# Editing a minibinder against a Rhizopus DUF2470 domain-containing protein

The target is a DUF2470 domain-containing protein from Rhizopus.

Target sequence: MSDPILPHSPSISAYMSVHEATNLAYVRYFGQVDQATKATFKSLNARQFTLDYTLSDGTTGQVSIPFKTPLTDRQEVRPVLESMAKEAEDALGLVRKEMMFF

Starting minibinder sequence: SEEEEEADEAEIEAELAETNASPEDKKILFILKRELKAMFRSYNKTVKSLESAAKLMGENAGDLKKFIYIVKRDMGQMIYDLDDFISKYQKKVQ

The predicted pose of the binder on its target:
């Protein structure tokens, strides 16, 4: 039973790498690392995605954020990540700057 | 490199052998998957090299850093879209 998302992790992570504000929102809201000042999308699989973060003092860490339900299809990734981004950004009081998730 | 390309091709052939796609569709998928791997490899090499150059330029790297952002944004989008297309096509034909 292979992970249907894992083979796509390099491609999806490359895309997400430039979406710093979104990545930071994931880390702060879902990851509960409120003091994070930088975040990088590193990888994902069917069950979770993983980000590296940096605190203001330069301390680094990593957090994995589970999907509500394991993903079964590569095409689910975009809408799920968009929905989670909207939730995190709304909760943090952020103004969405672009509709460029997809 | 030729070694990396041969490894990519062997991996793709092994993956496609496990599908029920027609010989014609397997050939199409082989080409698409090969080009995706090549594009991702080029992306990594380009970004790494440009970041090295920016590090050497130090405080003078402002314009280069803007260009690096554009490279990551646009090549990242292309890689994502090609991967998405291949995934949809493979589901349809296998």
């Amino acid at each position: 039973m292979s992970d249907p998302i894992l083979p796509h992790s390099p491609s999806i992570s490359a895309y997400m790498s430039v979406h710093e504000a979104t990545n930071l929102a994931y880390v702060r809201y879902f990851g509960q690392v409120d003091q994070a000042t930088k975040a990088t999308f590193k990888s994902l699989n069917a069950r979770q995605f993983t980000l590296d973060y940096t605190l203001s003092d330069g301390t680094t860490g990593q957090v994995s954020i589970p999907f509500k339900t394991p993903l079964t299809d590569r095409q689910e990734v975009r809408p799920v990540l968009e929905s989670m981004a909207k939730e995190a950004e709304d909760a943090l009081g952020l103004v969405r700057k672009e509709m460029m998730f997809f | 490199s030729e070694e990396e390309e041969e490894a990519d091709e062997a991996e793709i052939e092994a993956e496609l052998a496990e599908t029920n796609a027609s010989p014609e569709d397997k050939k199409i998928l082989f080409i698409l998957k090969r080009e995706l791997k090549a594009m991702f490899r080029s992306y990594n090499k380009t970004v790494k090299s440009l970041e090295s150059a920016a590090k050497l330029m130090g405080e003078n790297a402002g314009d280069l850093k803007k260009f690096i952002y554009i490279v990551k944004r646009d090549m990242g989008q292309m890689i994502y879209d090609l991967d998405d297309f291949i995934s949809k096509y493979q589901k349809k034909v296998q």

Every structure and binding outcome here is computed rather than measured.

## 1. Tyr43Phe

Does Tyr43Phe undermine what the starting design already does well against the target?

No, it is predicted to keep pace. Either ring, on the binder's second helix, rests against the target's Ala14, so the hydroxyl appears dispensable. Binder Ile79 also reaches that alanine in the mutant, without evident benefit. The starting design remains the current lead.

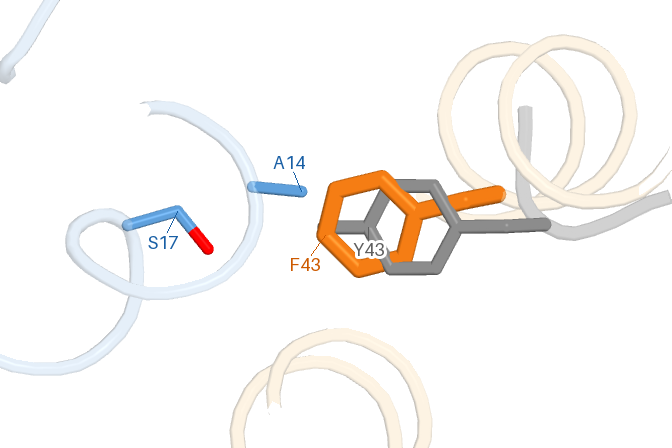
Tyr43Phe beside target Ala14 and Ser17, with the old side chain gray, the new one orange and target residues blue. Each close-up shows one of several predicted models, with close polar atoms joined by dashes; only those that persist from model to model count as bonds in the text.

## 2. Asp83Asn

After Asp83Asn, does binding to the target go down?

Yes, predicted binding falls sharply, and the edit is dropped. Asp83, on the binder's third helix, lies against target His8 and Ser11, hydrogen-bonds to His8 and forms a salt bridge with Arg74. The mutant cannot be placed reliably on the target. Asparagine is nearly the same size but neutral, which suggests that the charge matters.

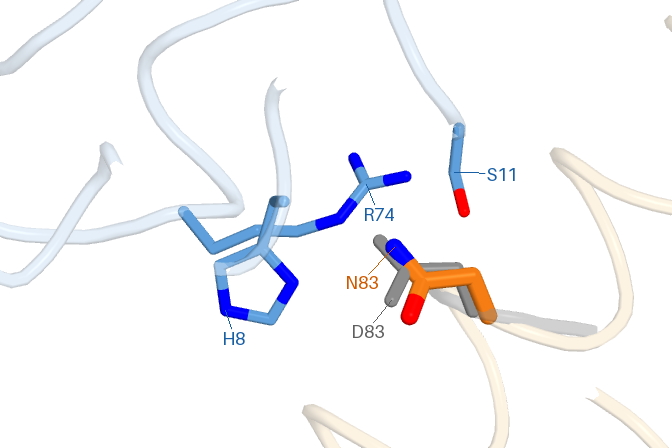
Asp83Asn, laid onto the earlier design's pose, with target His8, Ser11 and Arg74.

## 3. Asp83Lys

Assume Asp83Lys is introduced. Is binding predicted to drop?

Yes, steeply, and again no dependable complex emerges. Lysine would bring a longer, positive side chain to where the aspartate pairs with the target's positive Arg74. Repulsion may contribute, although the asparagine result suggests that losing the acid is enough. Asp83 stays.

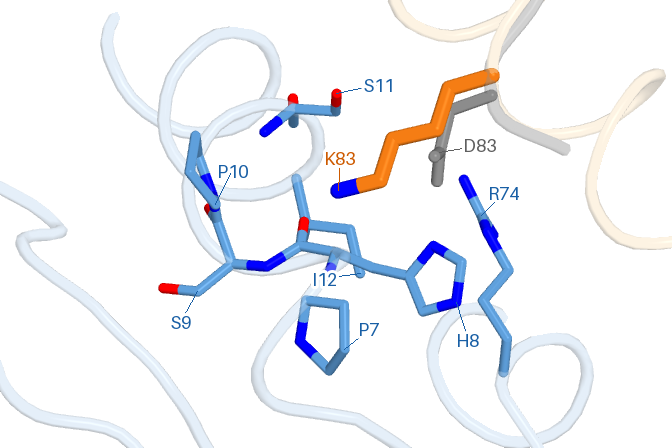
Asp83Lys, laid onto the earlier design's pose, near target His8, Ser11 and Arg74.

## 4. Asp84Asn

Does Asp84Asn undermine the current lead's hold on the target?

Yes, the predicted hold weakens. On the binder's third helix, asparagine keeps the aspartate's contact with target Arg74 and its hydrogen bond to Gln75, but cannot form the salt bridge with Arg74. That lost pairing probably explains the decline, which is milder than at position 83. The edit is not kept.

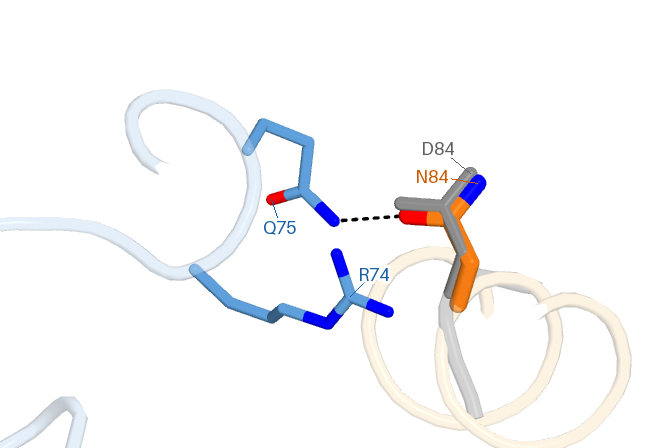
Asp84Asn with target Arg74 and Gln75.

## 5. Phe40Tyr/Lys72Tyr

With Phe40Tyr/Lys72Tyr in place, does binding go down?

No, it stays about level in the prediction. Position 40, on the binder's second helix, still meets target Pro10, and position 72, on the third, still meets Val18. Binder Gln77 gains a contact with target Phe102. The joint result does not show that each edit is harmless alone, and neither is carried forward.

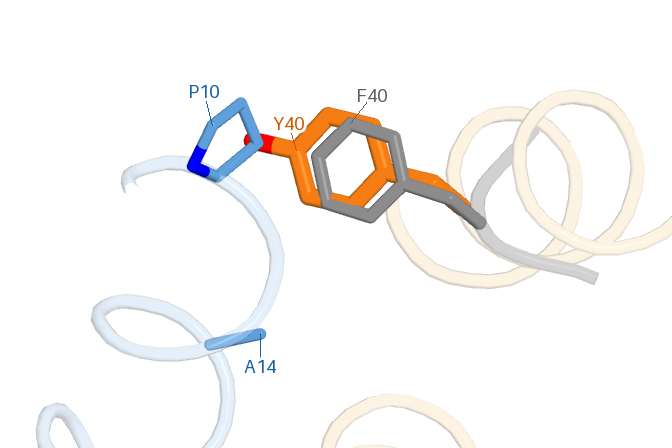
Phe40Tyr with target Pro10 and Ala14.

## 6. Lys72Tyr

Suppose Lys72Tyr is made by itself. Is binding predicted to drop?

Yes, by a wide margin. Lysine rests against the target's Val18, whereas the tyrosine only grazes Ala14, Ser17 and Val18. A rigid ring may settle here less readily than a flexible chain, but it does settle when Tyr40 is present, and the contacts do not explain that difference. Lys72 stays.

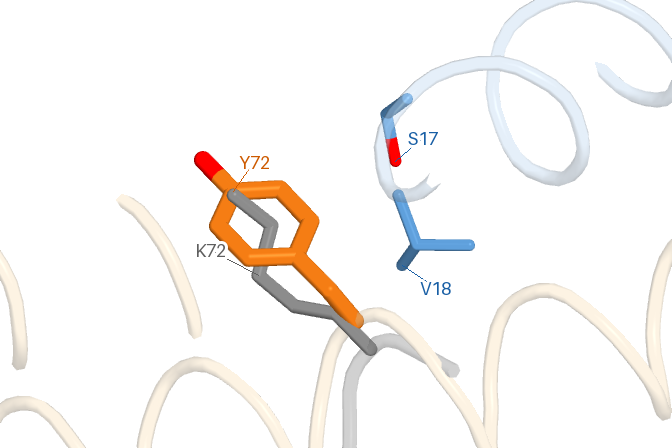
Lys72Tyr with target Ser17 and Val18.

## 7. Tyr80Arg/Asp83Asn

Does Tyr80Arg/Asp83Asn undermine what the current lead does well?

Yes, predicted binding is far worse, with no trustworthy arrangement on the target. Tyr80, on the binder's third helix, contacts target Ile12, Tyr15, Arg74 and Phe102, and hydrogen-bonds to Arg74 through both backbone and side chain. Arginine would put positive charge in this largely hydrophobic spot. However, Asp83Asn causes a severe loss alone, so the arginine cannot be judged separately. Both edits are dropped.

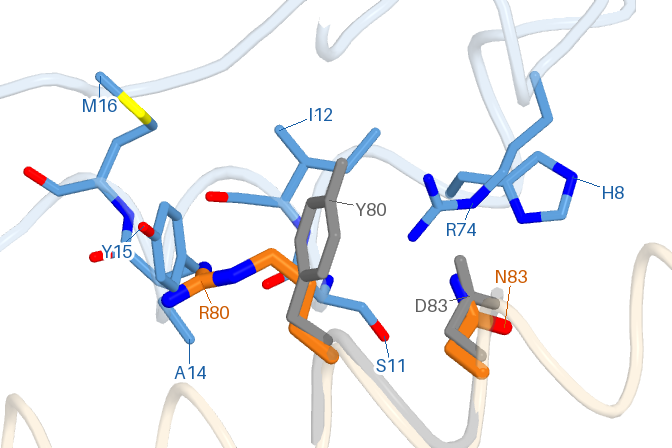
Tyr80Arg/Asp83Asn, laid onto the earlier design's pose, near target His8, Ser11, Ile12, Tyr15 and Arg74.

## 8. Tyr80Val

After Tyr80Val, does binding to the target go down?

No, it is predicted to go up instead. Valine keeps the contacts with target Ile12, Tyr15 and Phe102, adds one with Ser11, and preserves the hydrogen bond from the binder's backbone to Arg74. The tyrosine's side-chain interactions with Arg74 are lost, so they seem unnecessary. A compact hydrophobic group probably fits this patch better than a large ring. This mutant becomes the current lead.

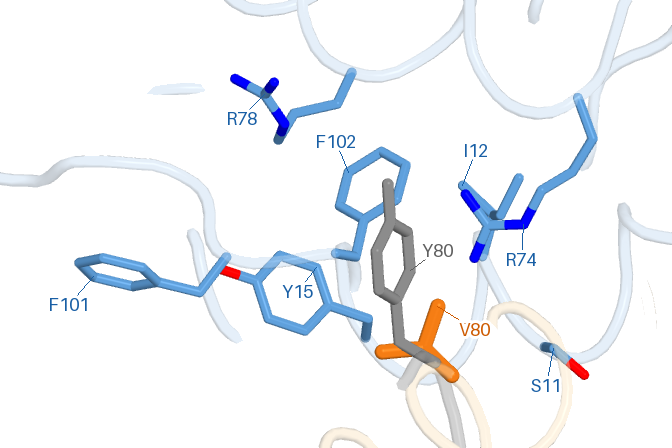
Tyr80Val among target Ser11, Ile12, Tyr15, Arg74 and Phe102.

## 9. Glu59Asp/Ile79Leu

Assume Glu59Asp/Ile79Leu is added. Is binding predicted to drop?

Yes, heavily, and the mutant's position on the target becomes uncertain. Glu59 sits in a binder loop with no consistent target contact, while Ile79, on the third helix, lies against target Ser11. Location makes the leucine the likelier cause, but this pair cannot establish it. Neither edit is kept.

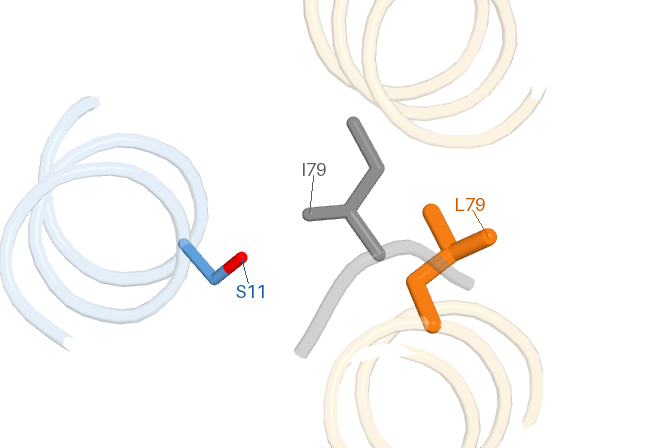
Ile79Leu with target Ser11.

## 10. Ser87Ala

Does Ser87Ala undermine the current lead's hold on the target?

Yes, the prediction is much poorer and yields no reliable complex. In the current lead, Ser87 on the third helix only brushes target His8, Arg74 and Gln75. Removing its hydroxyl might disfavor these polar surroundings, but such light contacts do not account for so large a loss. Ser87 stays.

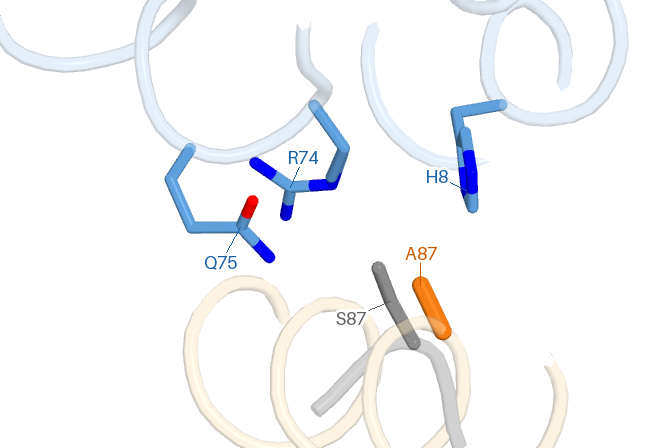
Ser87Ala with target His8, Arg74 and Gln75.

## 11. Ile79Leu

With Ile79Leu alone, does binding go down?

Yes, predicted binding falls a long way, and the mutant cannot be docked with confidence. The loss therefore does not require Glu59Asp. Leucine has the same volume as isoleucine but branches farther from the backbone, which may disturb the fit against target Ser11 in this particular design. The current lead is unchanged.

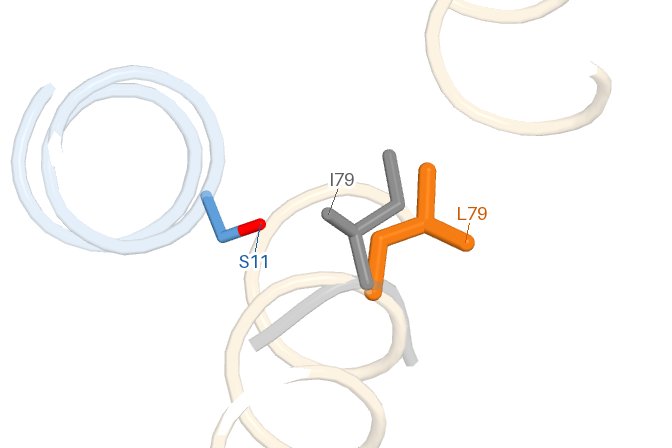
Ile79Leu, laid onto the earlier design's pose, with target Ser11.

## 12. Asp84Tyr

Suppose Asp84Tyr is introduced. Is binding predicted to drop?

Yes, greatly, leaving no credible binding arrangement. Tyrosine cannot replace the aspartate's salt bridge with target Arg74, and its bulk may also disrupt the hydrogen bond to Gln75. That would fit the smaller loss with asparagine, although that edit was made before Val80 arrived. Asp84 stays.

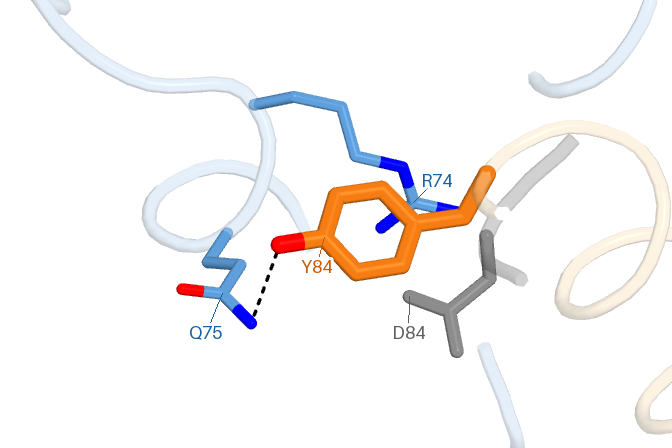
Asp84Tyr with target Arg74 and Gln75.

## 13. Phe40Asn

Does Phe40Asn undermine what the current lead already does well?

No, it is predicted to build on it. Asparagine retains the contact with target Pro10 and adds a hydrogen bond to Ser11, which phenylalanine's ring cannot make. The gain plausibly comes from giving that serine a polar partner, and the proline evidently does not need an aromatic neighbor. This mutant, carrying Asn40 and Val80, becomes the current lead.

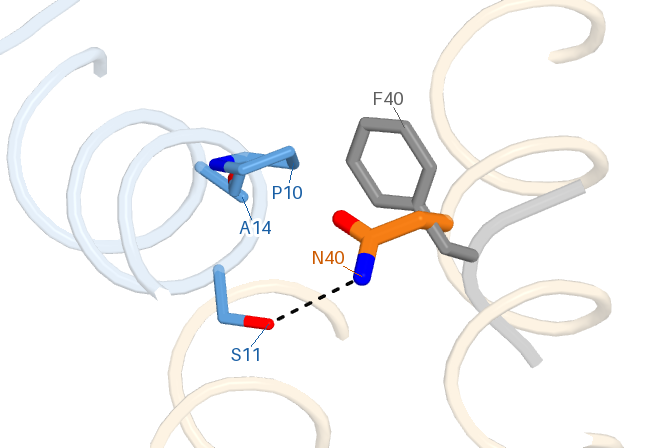
Phe40Asn with target Pro10, Ser11 and Ala14.

## 14. Val80His

After Val80His, does binding to the target go down?

Yes, the modelled loss is large. Histidine reaches target Tyr15 and Phe102 and hydrogen-bonds to Arg74, but gives up valine's contacts with Ser11 and Ile12 and the backbone hydrogen bond to Arg74. Binder Gln77 also loses its hydrogen bond to the backbone of target Phe101, and binder Asp84 no longer nestles against Arg74. As with tyrosine, a ring seems to fit less well than valine. Val80 stays.

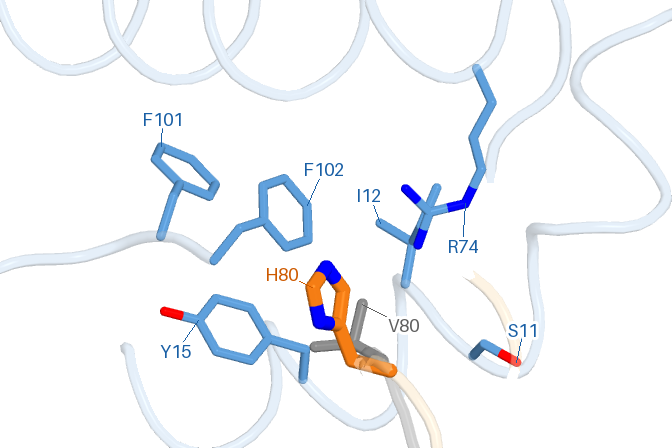
Val80His among target Ser11, Ile12, Tyr15, Arg74, Phe101 and Phe102.

## 15. Ser87Glu

Assume Ser87Glu is introduced. Is binding predicted to drop?

No, it is predicted to stay about level. Serine now rests against target Arg74; glutamate does the same and also reaches His8, while binder Ile79 gains contact with target Ala14. However, the new negative charge sits near the target's Asp73, and binder Asp84 loses its hydrogen bond to Gln75. Gains and losses may cancel, and the edit is not adopted.

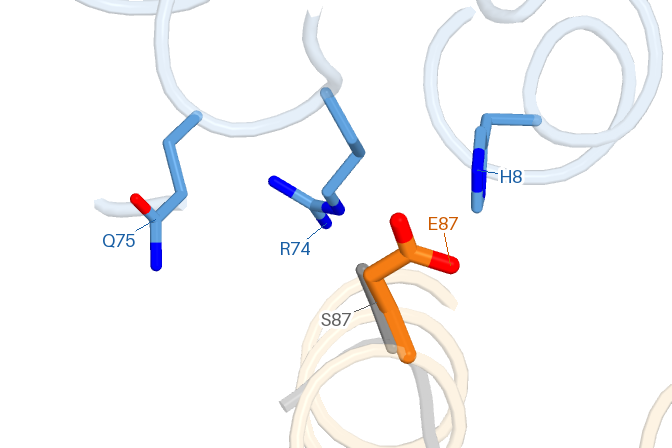
Ser87Glu with target His8, Arg74 and Gln75.

## 16. Arg73Lys/Ile79Leu

Does Arg73Lys/Ile79Leu undermine the current lead's hold on the target?

No, the predicted hold strengthens. Binder position 73, on the third helix, only skims target Val18 before and after, and position 79 still lies against Ser11, so the contacts do not explain the gain. Ile79Leu was very damaging earlier, but it now has both Asn40 and Lys73 for company, and its effect may depend on either. Neither new edit can take the credit alone. Both enter the current lead.

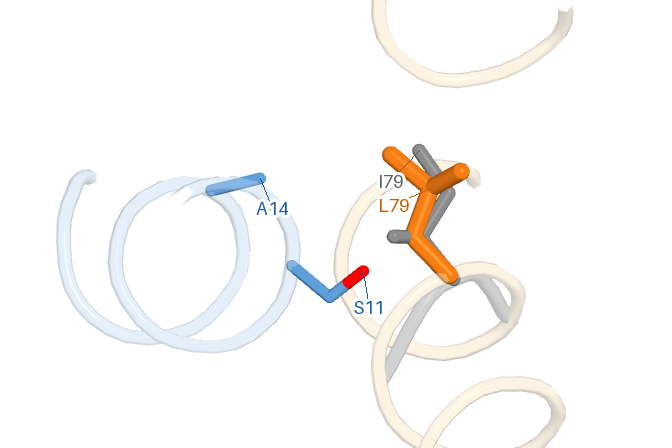
Ile79Leu with target Ser11 and Ala14.

## 17. Gly76Trp

With Gly76Trp in place, does binding go down?

Yes, predicted binding falls drastically, and no convincing complex forms. Gly76, on the binder's third helix, makes glancing contact with target Ser11, Ala14 and Tyr15. Its lack of a side chain probably lets the two helices approach closely, leaving no room for tryptophan. Gly76 stays.

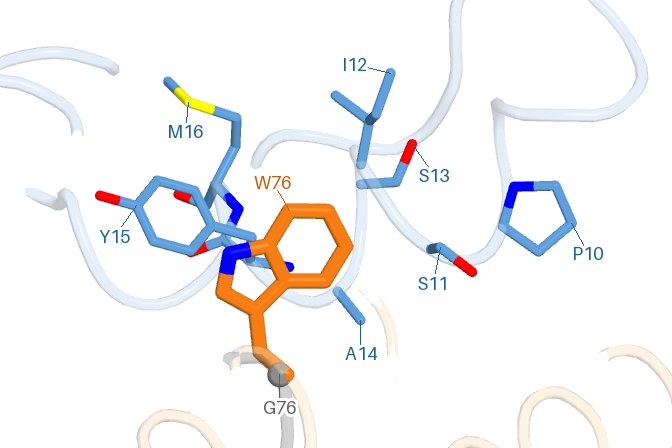
Gly76Trp, laid onto the earlier design's pose, near target Ser11, Ala14 and Tyr15.

## 18. Leu79Gln

Suppose Leu79Gln is introduced. Is binding predicted to drop?

No, it is expected to stay roughly level. Glutamine rests against target Ser11 as leucine does, without adding a hydrogen bond. In this setting the position apparently need not be hydrophobic. With no clear gain, the current lead keeps Leu79.

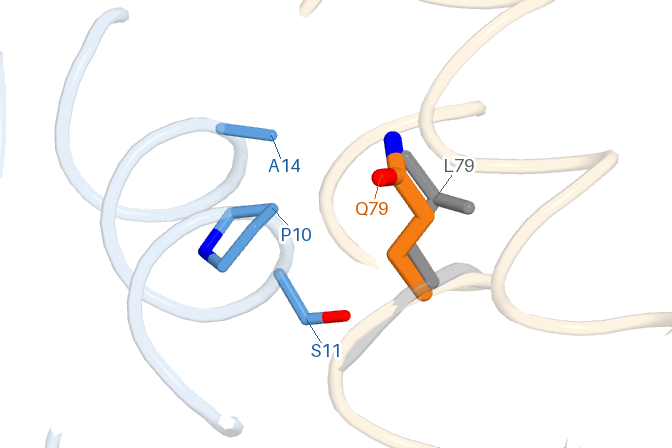
Leu79Gln with target Pro10, Ser11 and Ala14.

## The best design and what this target wants

The best design overall is mutant 16, carrying Phe40Asn/Arg73Lys/Ile79Leu/Tyr80Val. It is predicted to bind far better than the starting design, and its interface is modelled with confidence.

Final sequence: SEEEEEADEAEIEAELAETNASPEDKKILFILKRELKAMNRSYNKTVKSLESAAKLMGENAGDLKKFIYIVKKDMGQMLVDLDDFISKYQKKVQ

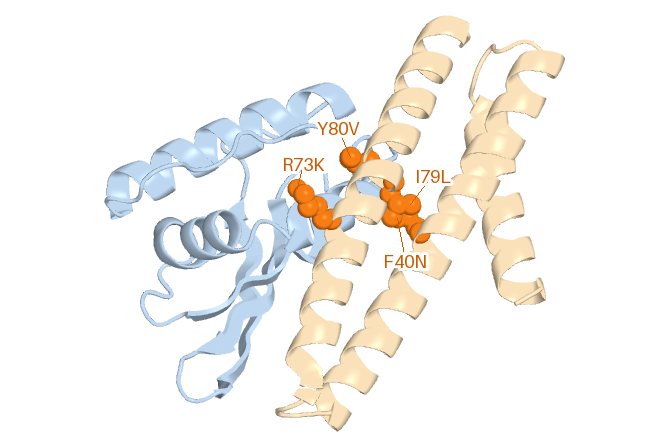
The final complex, with the target pale blue, the binder pale orange and side chains that differ from the start as orange spheres.

The predictions favor aspartates at binder positions 83 and 84, both paired with target Arg74, with hydrogen bonds to His8 and Gln75 respectively. They also favor a compact hydrophobic residue, valine, at binder position 80, against target Ser11, Ile12, Tyr15 and Phe102. At binder position 40, asparagine is preferred, meeting target Pro10 while hydrogen-bonding to Ser11.

Around this core, binder position 43 accepts tyrosine or phenylalanine against target Ala14, and position 87 accepts serine or glutamate beside target Arg74. Binder Lys72 covers target Val18. Binder Gln77 bonds to the backbone of target Phe101, and binder Lys91 pairs with target Asp73, though neither binder residue is tested by an edit.

On the binder, the predictions argue against removing either aspartate's charge, putting a ring at 80, filling the space at Gly76 with a bulky side chain, or trimming Ser87 to alanine. Positions 72 and 79 depend on their setting, so edits there are best judged in the exact design that will carry them.